An arginine on a strand of the target, its long, positively charged side chain flanked in sequence by an isoleucine and a proline, was the most distinctive residue of this site. The target was the large ribosomal subunit protein uL23 from Katanobacteria, and the binder was a helical minibinder of 93 residues.

The target sequence was: MRINEAIIRPIVTEKTMAQLDQNKYVFEVDMSVSKGQVVDELRSLFGVDVVDVKSSILPGKKIRQGKTFRFKKGAKRKKVTVTLKEGQKLDIVSKES

The binder started as: GDEEDDLEEILEELDFFQEYDIGFDEEIRMLMRFLNRLKRRKRRLERELEEKKDGDKKEVKKLKKKLKKVKKFIWYLRFNIAFLKKKLKNQNQ

Computed backbone of the complex, before any changes:
């Protein structure tokens, strides 16, 4: 099943919070994930229409090696910014709709 | 410190942990702790606003701006937590 497998998580920063006012949502995805897969997942999960999609590359996260203070850099990640149709919002925590 | 649960400090701590891969379970626990800190900050701002609502207009405007920012951050953290919990639930089924 591919639903809920394309998007790893939302990205929460001061900038992405400001983008919410523009009806833009920012997600972290794996490098193998296409813009189309993100759109399809959002459509399936929330029933929303995406009017614009942009992506960019993020550096990999630091992965701790065992219980040491040494870290290895993980795989590169993809940031995807979607703009929803006017009047639509993502609401995964509300009762429904 | 000079302040308790200052929004900038919370954001800096969140940014720091996001540079590391710690797994979904640990991430949810960390986000819940940030969420609780923000809820306490929100309540403090609401009390301060109520106490000062008839006072200096510039101070009230600043408090309202801070409160709006905290409320938006709370929403986004709740969204993030809900998203991650749903992913974990699907993996366990």
């Amino acid at each position: 099943m591919r639903i809920n497998e394309a998007i790893i998580r939302p990205i929460v920063t001061e900038k992405t919070m400001a983008q919410l006012d523009q009806n833009k949502y920012v997600f972290e995805v794996d490098m193998s994930v296409s813009k189309g897969q993100v759109v399809d997942e959002l459509r399936s999960l929330f029933g929303v229409d995406v009017v614009d999609v942009k992506s960019s590359i993020l550096p990999g996260k630091k992965i701790r090696q065992g219980k040491t203070f040494r870290f290895k850099k993980g795989a590169k990640r993809k940031k995807v910014t979607v703009t929803l149709k006017e009047g639509q919002k993502l609401d995964i925590v509300s009762k429904e709709s | 410190g000079d302040e308790e649960d200052d929004l900038e400090e919370i954001l800096e701590e969140l940014d720091f942990f996001q540079e590391y891969d710690i797994g979904f379970d640990e991430e949810i626990r960390m986000l819940m702790r940030f969420l609780n800190r923000l809820k306490r900050r929100k309540r403090r701002l609401e009390r301060e606003l109520e106490e000062k609502k008839d006072g200096d207009k510039k101070e009230v405007k600043k408090l309202k701006k801070k409160l709006k920012k905290v409320k938006k951050f709370i929403w986004y953290l709740r969204f993030n937590i809900a998203f991650l919990k749903k992913k974990l639930k699907n993996q366990n089924q």

All the structures and effects on binding here were computed rather than measured, so any of them may be mistaken.

In the starting model, the binder's third helix lay across a largely hydrophobic target surface that included P10, V12, M17, L20, Y25 and I92. Its first helix and the following loop reached the target's V12 and K62, and its second helix faced that arginine, R9. At each step, a script chose mutations and applied them to the best design so far.

The first step changed E to Q at position 27, which appeared to compromise predicted binding severely. The binder's E27 had formed a salt bridge with the target's R9, whereas glutamine hardly reached it. Since glutamine has nearly the shape of glutamate, the missing charge was the likely cause. The mutation was dropped.

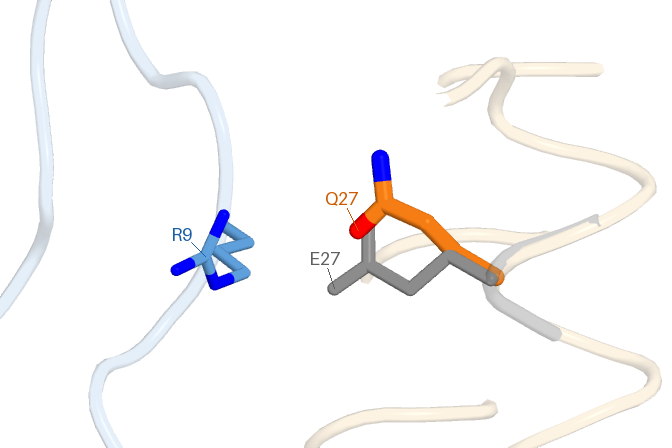
E to Q at position 27 beside the target's R9, with the old binder laid onto the new pose, the old side chain gray, the new one orange and the target residue blue. In every panel, a dashed line is a polar contact in that particular model; the text follows the consensus of the predictions, so the two can differ.

Step two introduced E to D at position 19 and E to M at position 27, and the computed verdict was impairment. The shorter D19 kept a backbone hydrogen bond to the target's K62 but lost the salt bridge to it. Methionine rested against the target's R9 without answering its charge. Either loss could have mattered, and neither mutation was kept.

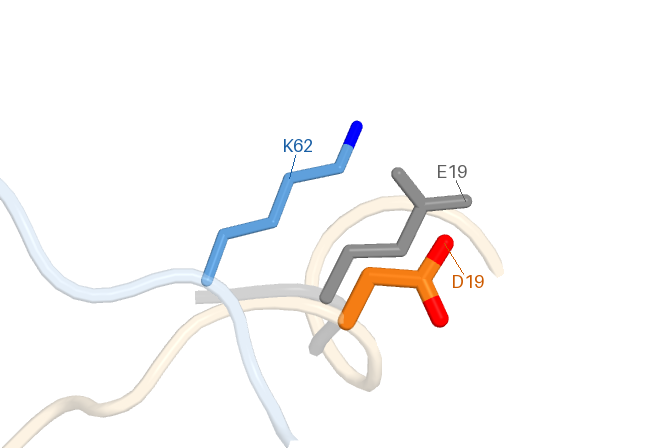
E to D at position 19, with the target's K62.

Step three, Q to W at position 18 with F to E at position 83, sharply reduced predicted binding. The binder's Q18 had hydrogen-bonded to the backbone of the target's V12, and F83 had nestled against the target's I7, R9, P10 and I92. A charge in that greasy patch might be costly, but this variant could not be placed reliably on the target, so the cause stayed open.

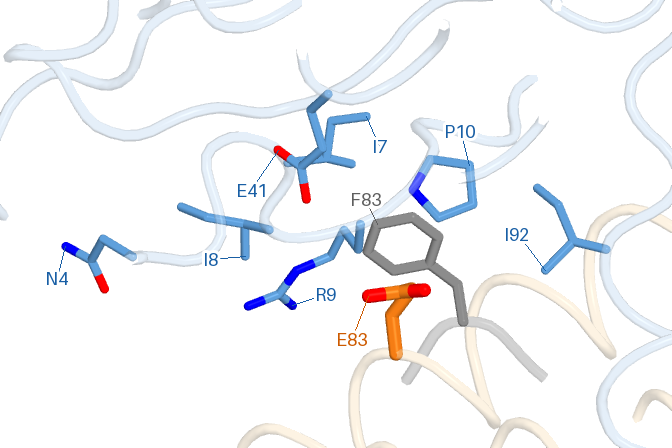
F to E at position 83, with target residues including I7, R9, P10 and I92.

In step four, L to E at position 7 and Y to F at position 76 appeared neutral in the calculation. Position 7 had no stable contact before or after. Lacking the hydroxyl, F76 gave up a hydrogen bond to the backbone of the target's I11 but still covered its V12, T16, M17 and L20, hinting that the bond was dispensable. The starting design stayed.

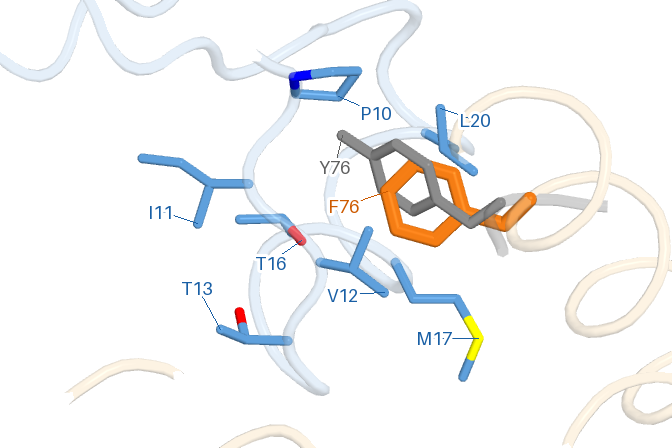
Y to F at position 76, with target residues including I11, V12, T16, M17 and L20.

When step five changed E to L at position 27, the prediction was weaker binding. Leucine only grazed the target's R9, and the salt bridge was gone. Like glutamine and methionine, it offered the arginine no opposite charge, which plausibly explained the setback. Glutamate remained.

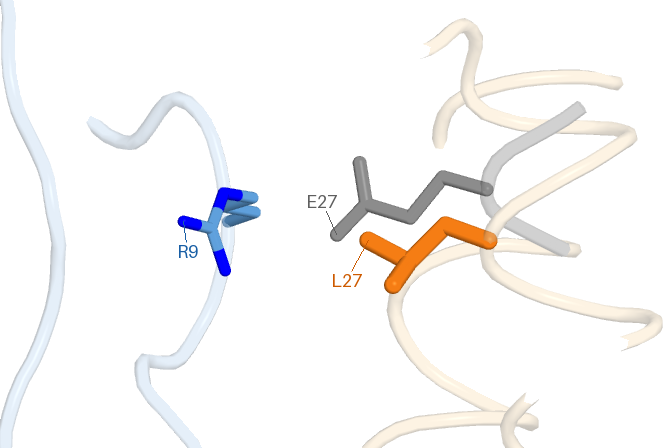
E to L at position 27, with the target's R9.

Step six, K to F at position 39 and A to L at position 82, boosted modelled binding. Position 39 made no lasting contact with the target. The binder's L82 touched the target's I92 less than alanine had, while its neighbor F83 gained contact with the target's L45, and Y76 lost its hydrogen bond. These contacts did not clearly explain the gain, and neither mutation could be credited alone. Both entered the best design so far.

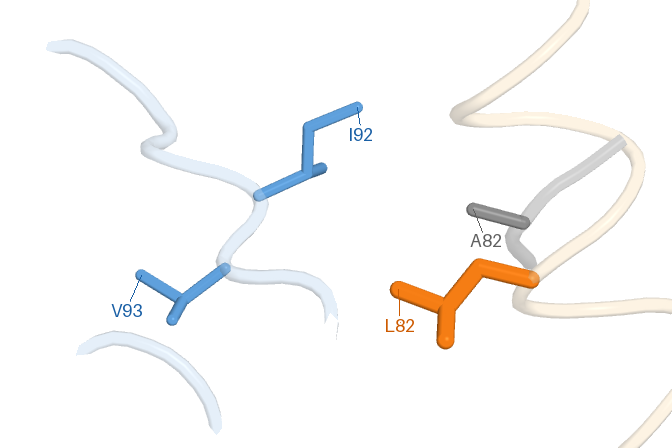
A to L at position 82, with the target's I92 and V93.

In step seven, D to Q at position 15 and Y to M at position 76 appeared to strengthen predicted binding. Position 15 only brushed the target, near T13, in either form. Methionine, flexible and nonpolar, kept the tyrosine's contacts with the target's V12, M17 and L20 while giving up P10 and T16. Farther along, the binder's R78 gained a salt bridge to the target's E96, and L82 settled against the target's I92 and K95. The helix may have seated better, though the mutations were not tested separately. Both were carried forward.

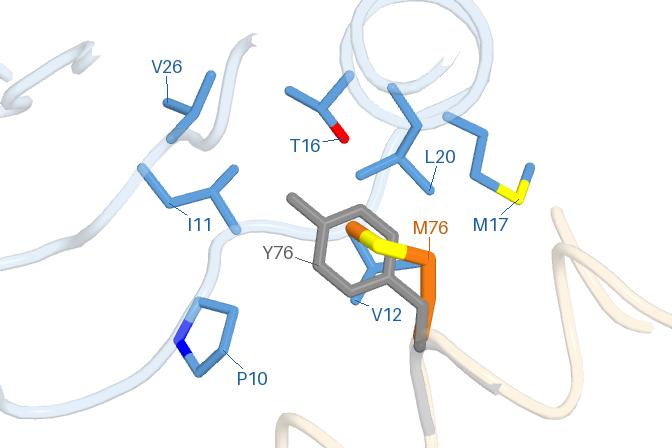
Y to M at position 76, with target residues including P10, V12, T16, M17 and L20.

Step eight brought W to M at position 75 and N to Y at position 80, and the computed verdict was weaker binding. The binder's broad tryptophan ring had lain against the target's L20, Y25, L90 and I92, whereas methionine reached only V93. Tyrosine at 80 touched the target's P10 and V12 but forfeited asparagine's hydrogen bonds to R9 and the P10 backbone. Lost packing and lost polar bonds were both plausible causes, and the pair was discarded.

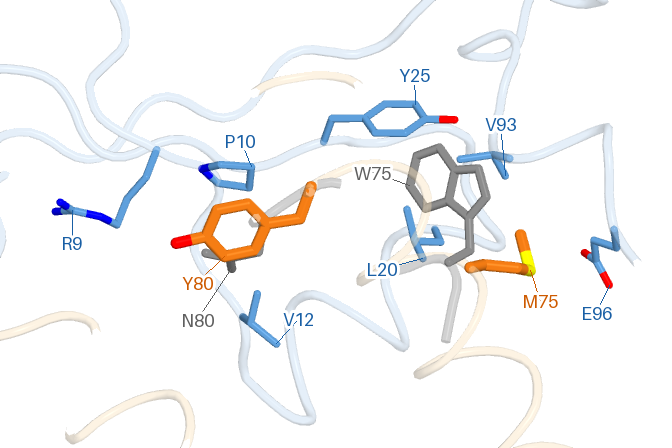
W to M at position 75 and N to Y at position 80, with target residues including R9, P10, L20, Y25 and V93.

Step nine tried E to L at position 27 in the updated binder, where it greatly reduced predicted binding. This time leucine did lie against the target's R9, but again without a salt bridge. Touching the arginine was apparently no substitute for pairing with its charge, and E27 stayed.

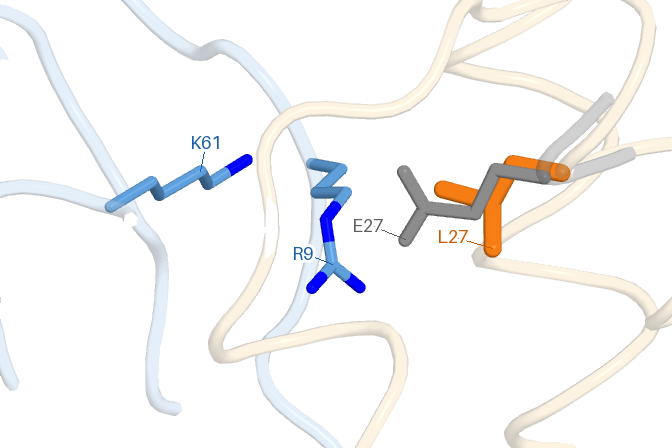
E to L at position 27, with the target's R9 and K61.

In step ten, L to V at position 14 appeared to improve modelled binding. Both side chains contacted the target's V12. With the smaller valine, however, the binder's Q15 and Q18 packed against the target's T13 and V12 respectively, and E19 gained a salt bridge to the target's R77. Trimming the side chain may have let the first helix fit more closely. Valine joined the best design so far.

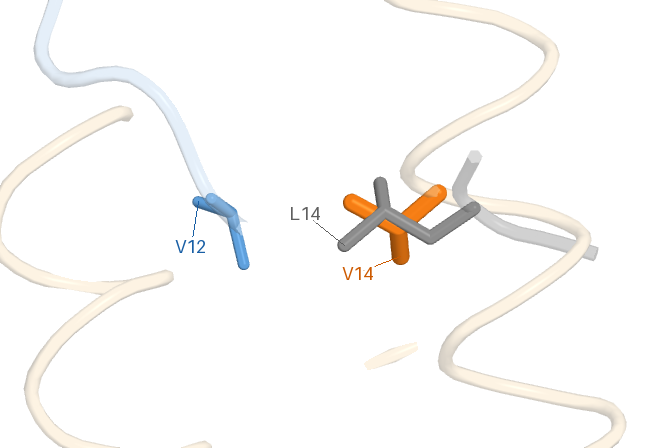
L to V at position 14, with the target's V12.

With E to R at position 50 and W to R at position 75, step eleven drew a prediction of severe impairment. Position 50 held no steady contact either way. Arginine at 75 formed a salt bridge with the target's D91 but abandoned the tryptophan's contacts with L20, Y25 and I92, seemingly a poor trade. Neither mutation was retained.

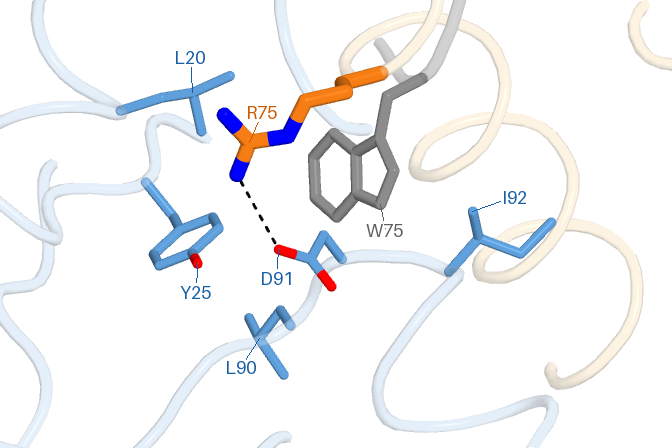
W to R at position 75, with the target's L20, Y25, L90, D91 and I92.

Step twelve made W to R at position 75 alone, and this too cut predicted binding drastically. Arginine paired with the target's D21 and D91, yet the ring's hydrophobic packing was gone. This mutation was therefore enough to do the damage, and it was rejected. Salt bridges must compete with water, and these probably could not repay the loss of buried nonpolar surface.

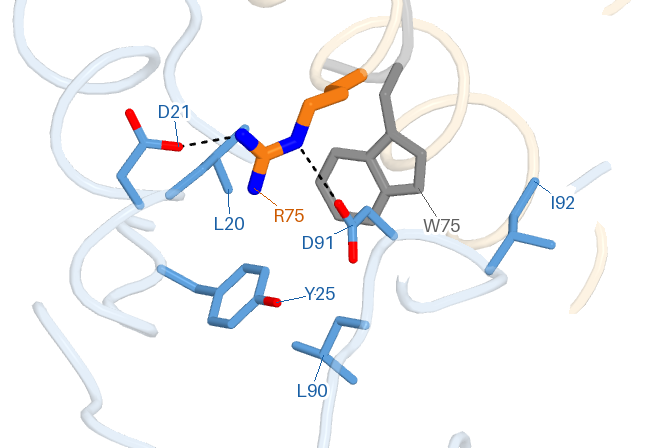
W to R at position 75, with target residues including L20, D21, Y25, D91 and I92.

In step thirteen, N to A at position 36 appeared to leave computed binding about where it was. Neither side chain at this position on the second helix engaged the target consistently, which fitted the outcome. The best design so far was unchanged.

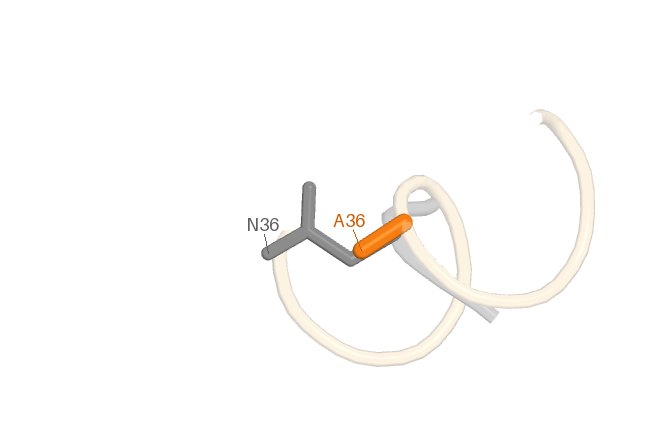
N to A at position 36, with no target residue near enough to be drawn.

For step fourteen, Y to R at position 20 and K to E at position 69, the predicted verdict was essentially no change. The binder's Y20 had leaned on the target's K62 and F71, while arginine kept only K62, bringing like charges together. Position 69 lost its salt bridge to the target's E14. The contacts did not explain why this cost so little, and the pair was not adopted.

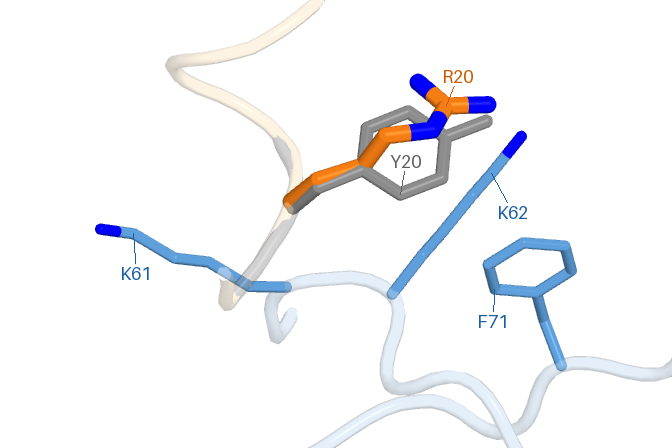
Y to R at position 20, with the target's K61, K62 and F71.

Step fifteen, E to R at position 19 with W to R at position 75, steeply lowered modelled binding. Position 19 lost its backbone hydrogen bond to the target's K62 and its salt bridge to R77, and placed a positive charge near K61. The binder's R75 touched the target's L20 and paired with D21 and D91, but left Y25 and I92 and approached the positive K89. Repulsion may have added to the lost packing, and both mutations were set aside.

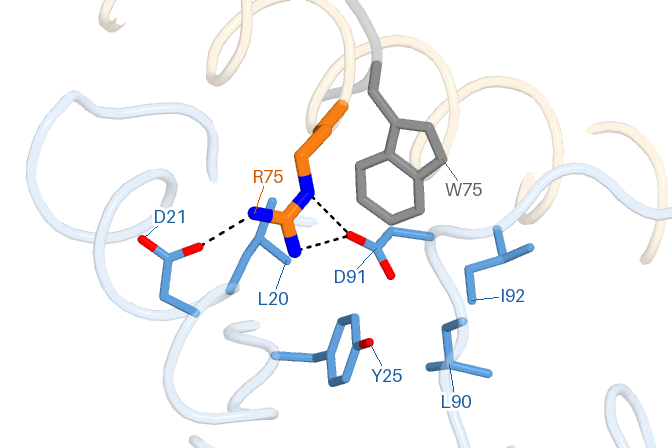
W to R at position 75, with the target's L20, D21, Y25, L90, D91 and I92.

In step sixteen, F to Y at position 24 appeared neutral for predicted binding. Either ring merely skimmed the target's I8, so the added hydroxyl presumably had little to act on. Phenylalanine stayed.

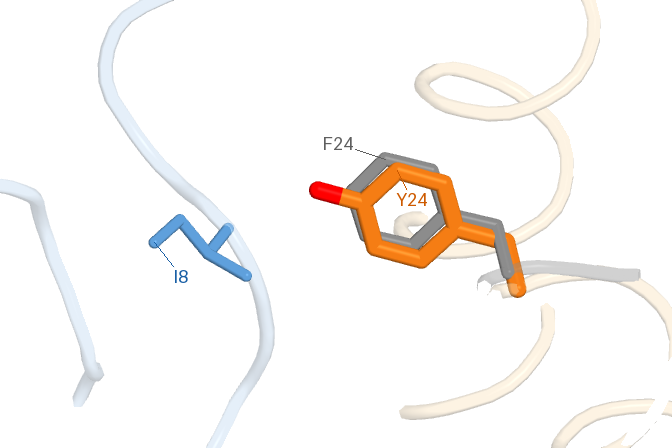
F to Y at position 24, with the target's I8.

Step seventeen combined W to R at position 75 with L to N at position 84, and the computed verdict was impairment. Arginine again exchanged contact with the target's Y25 and I92 for salt bridges to D21 and D91, while asparagine lost the leucine's contact with the target's R9. The drop was smaller than in the other R75 variants, for reasons the contacts left unclear, and the pair was not kept.

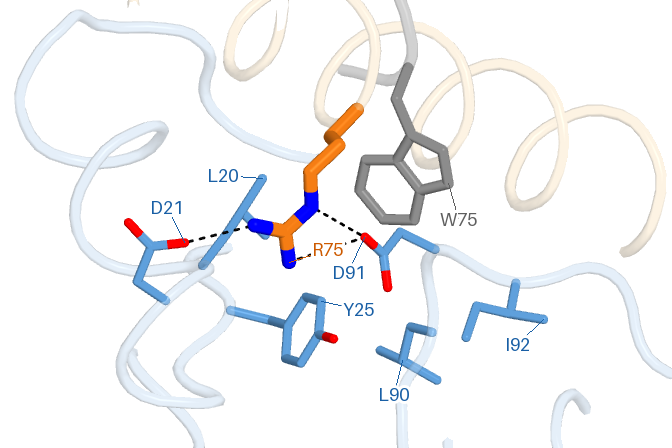
W to R at position 75, shown among target residues including D21, Y25, D91 and I92.

The best design overall was thus the one from step ten. It carried L to V at position 14, D to Q at position 15, K to F at position 39, Y to M at position 76 and A to L at position 82. It was predicted to bind far better than the starting design, with a confidently modelled interface.

Its sequence was: GDEEDDLEEILEEVQFFQEYDIGFDEEIRMLMRFLNRLFRRKRRLERELEEKKDGDKKEVKKLKKKLKKVKKFIWMLRFNILFLKKKLKNQNQ

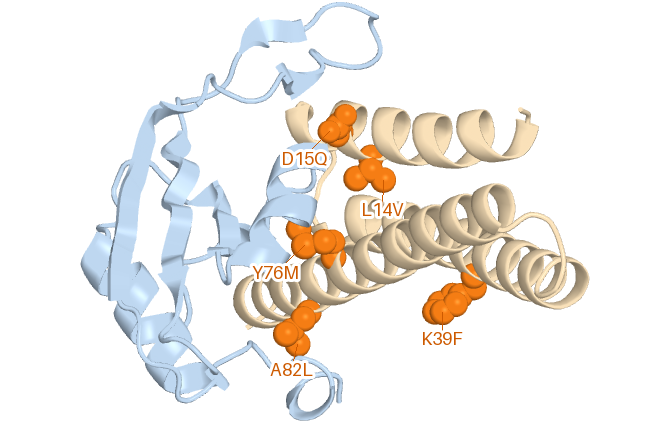
The whole final complex, with the target pale blue, the binder pale orange and the side chains that differ from the start as orange spheres.

So what did this target want from a binder? Most clearly, the predictions favored glutamate at position 27, opposite the target's R9, and tryptophan at 75, spread over the target's L20, Y25 and I92. They also preferred valine to leucine at 14, against the target's V12. Methionine at 76 and leucine at 82 suited the hydrophobic face, though each arrived with another mutation. The best model further rested on the binder's F79 and F83 for aromatic packing, N80 for hydrogen bonds and an acidic E19 near the target's basic residues, none of them tested alone.

Binder positions 20, 24, 36 and 69 seemed to tolerate the changes tried. What the predictions argued against was removing the negative charge that faced the target's arginine, or trading the tryptophan's broad nonpolar contact for a charged side chain, even one that made new salt bridges.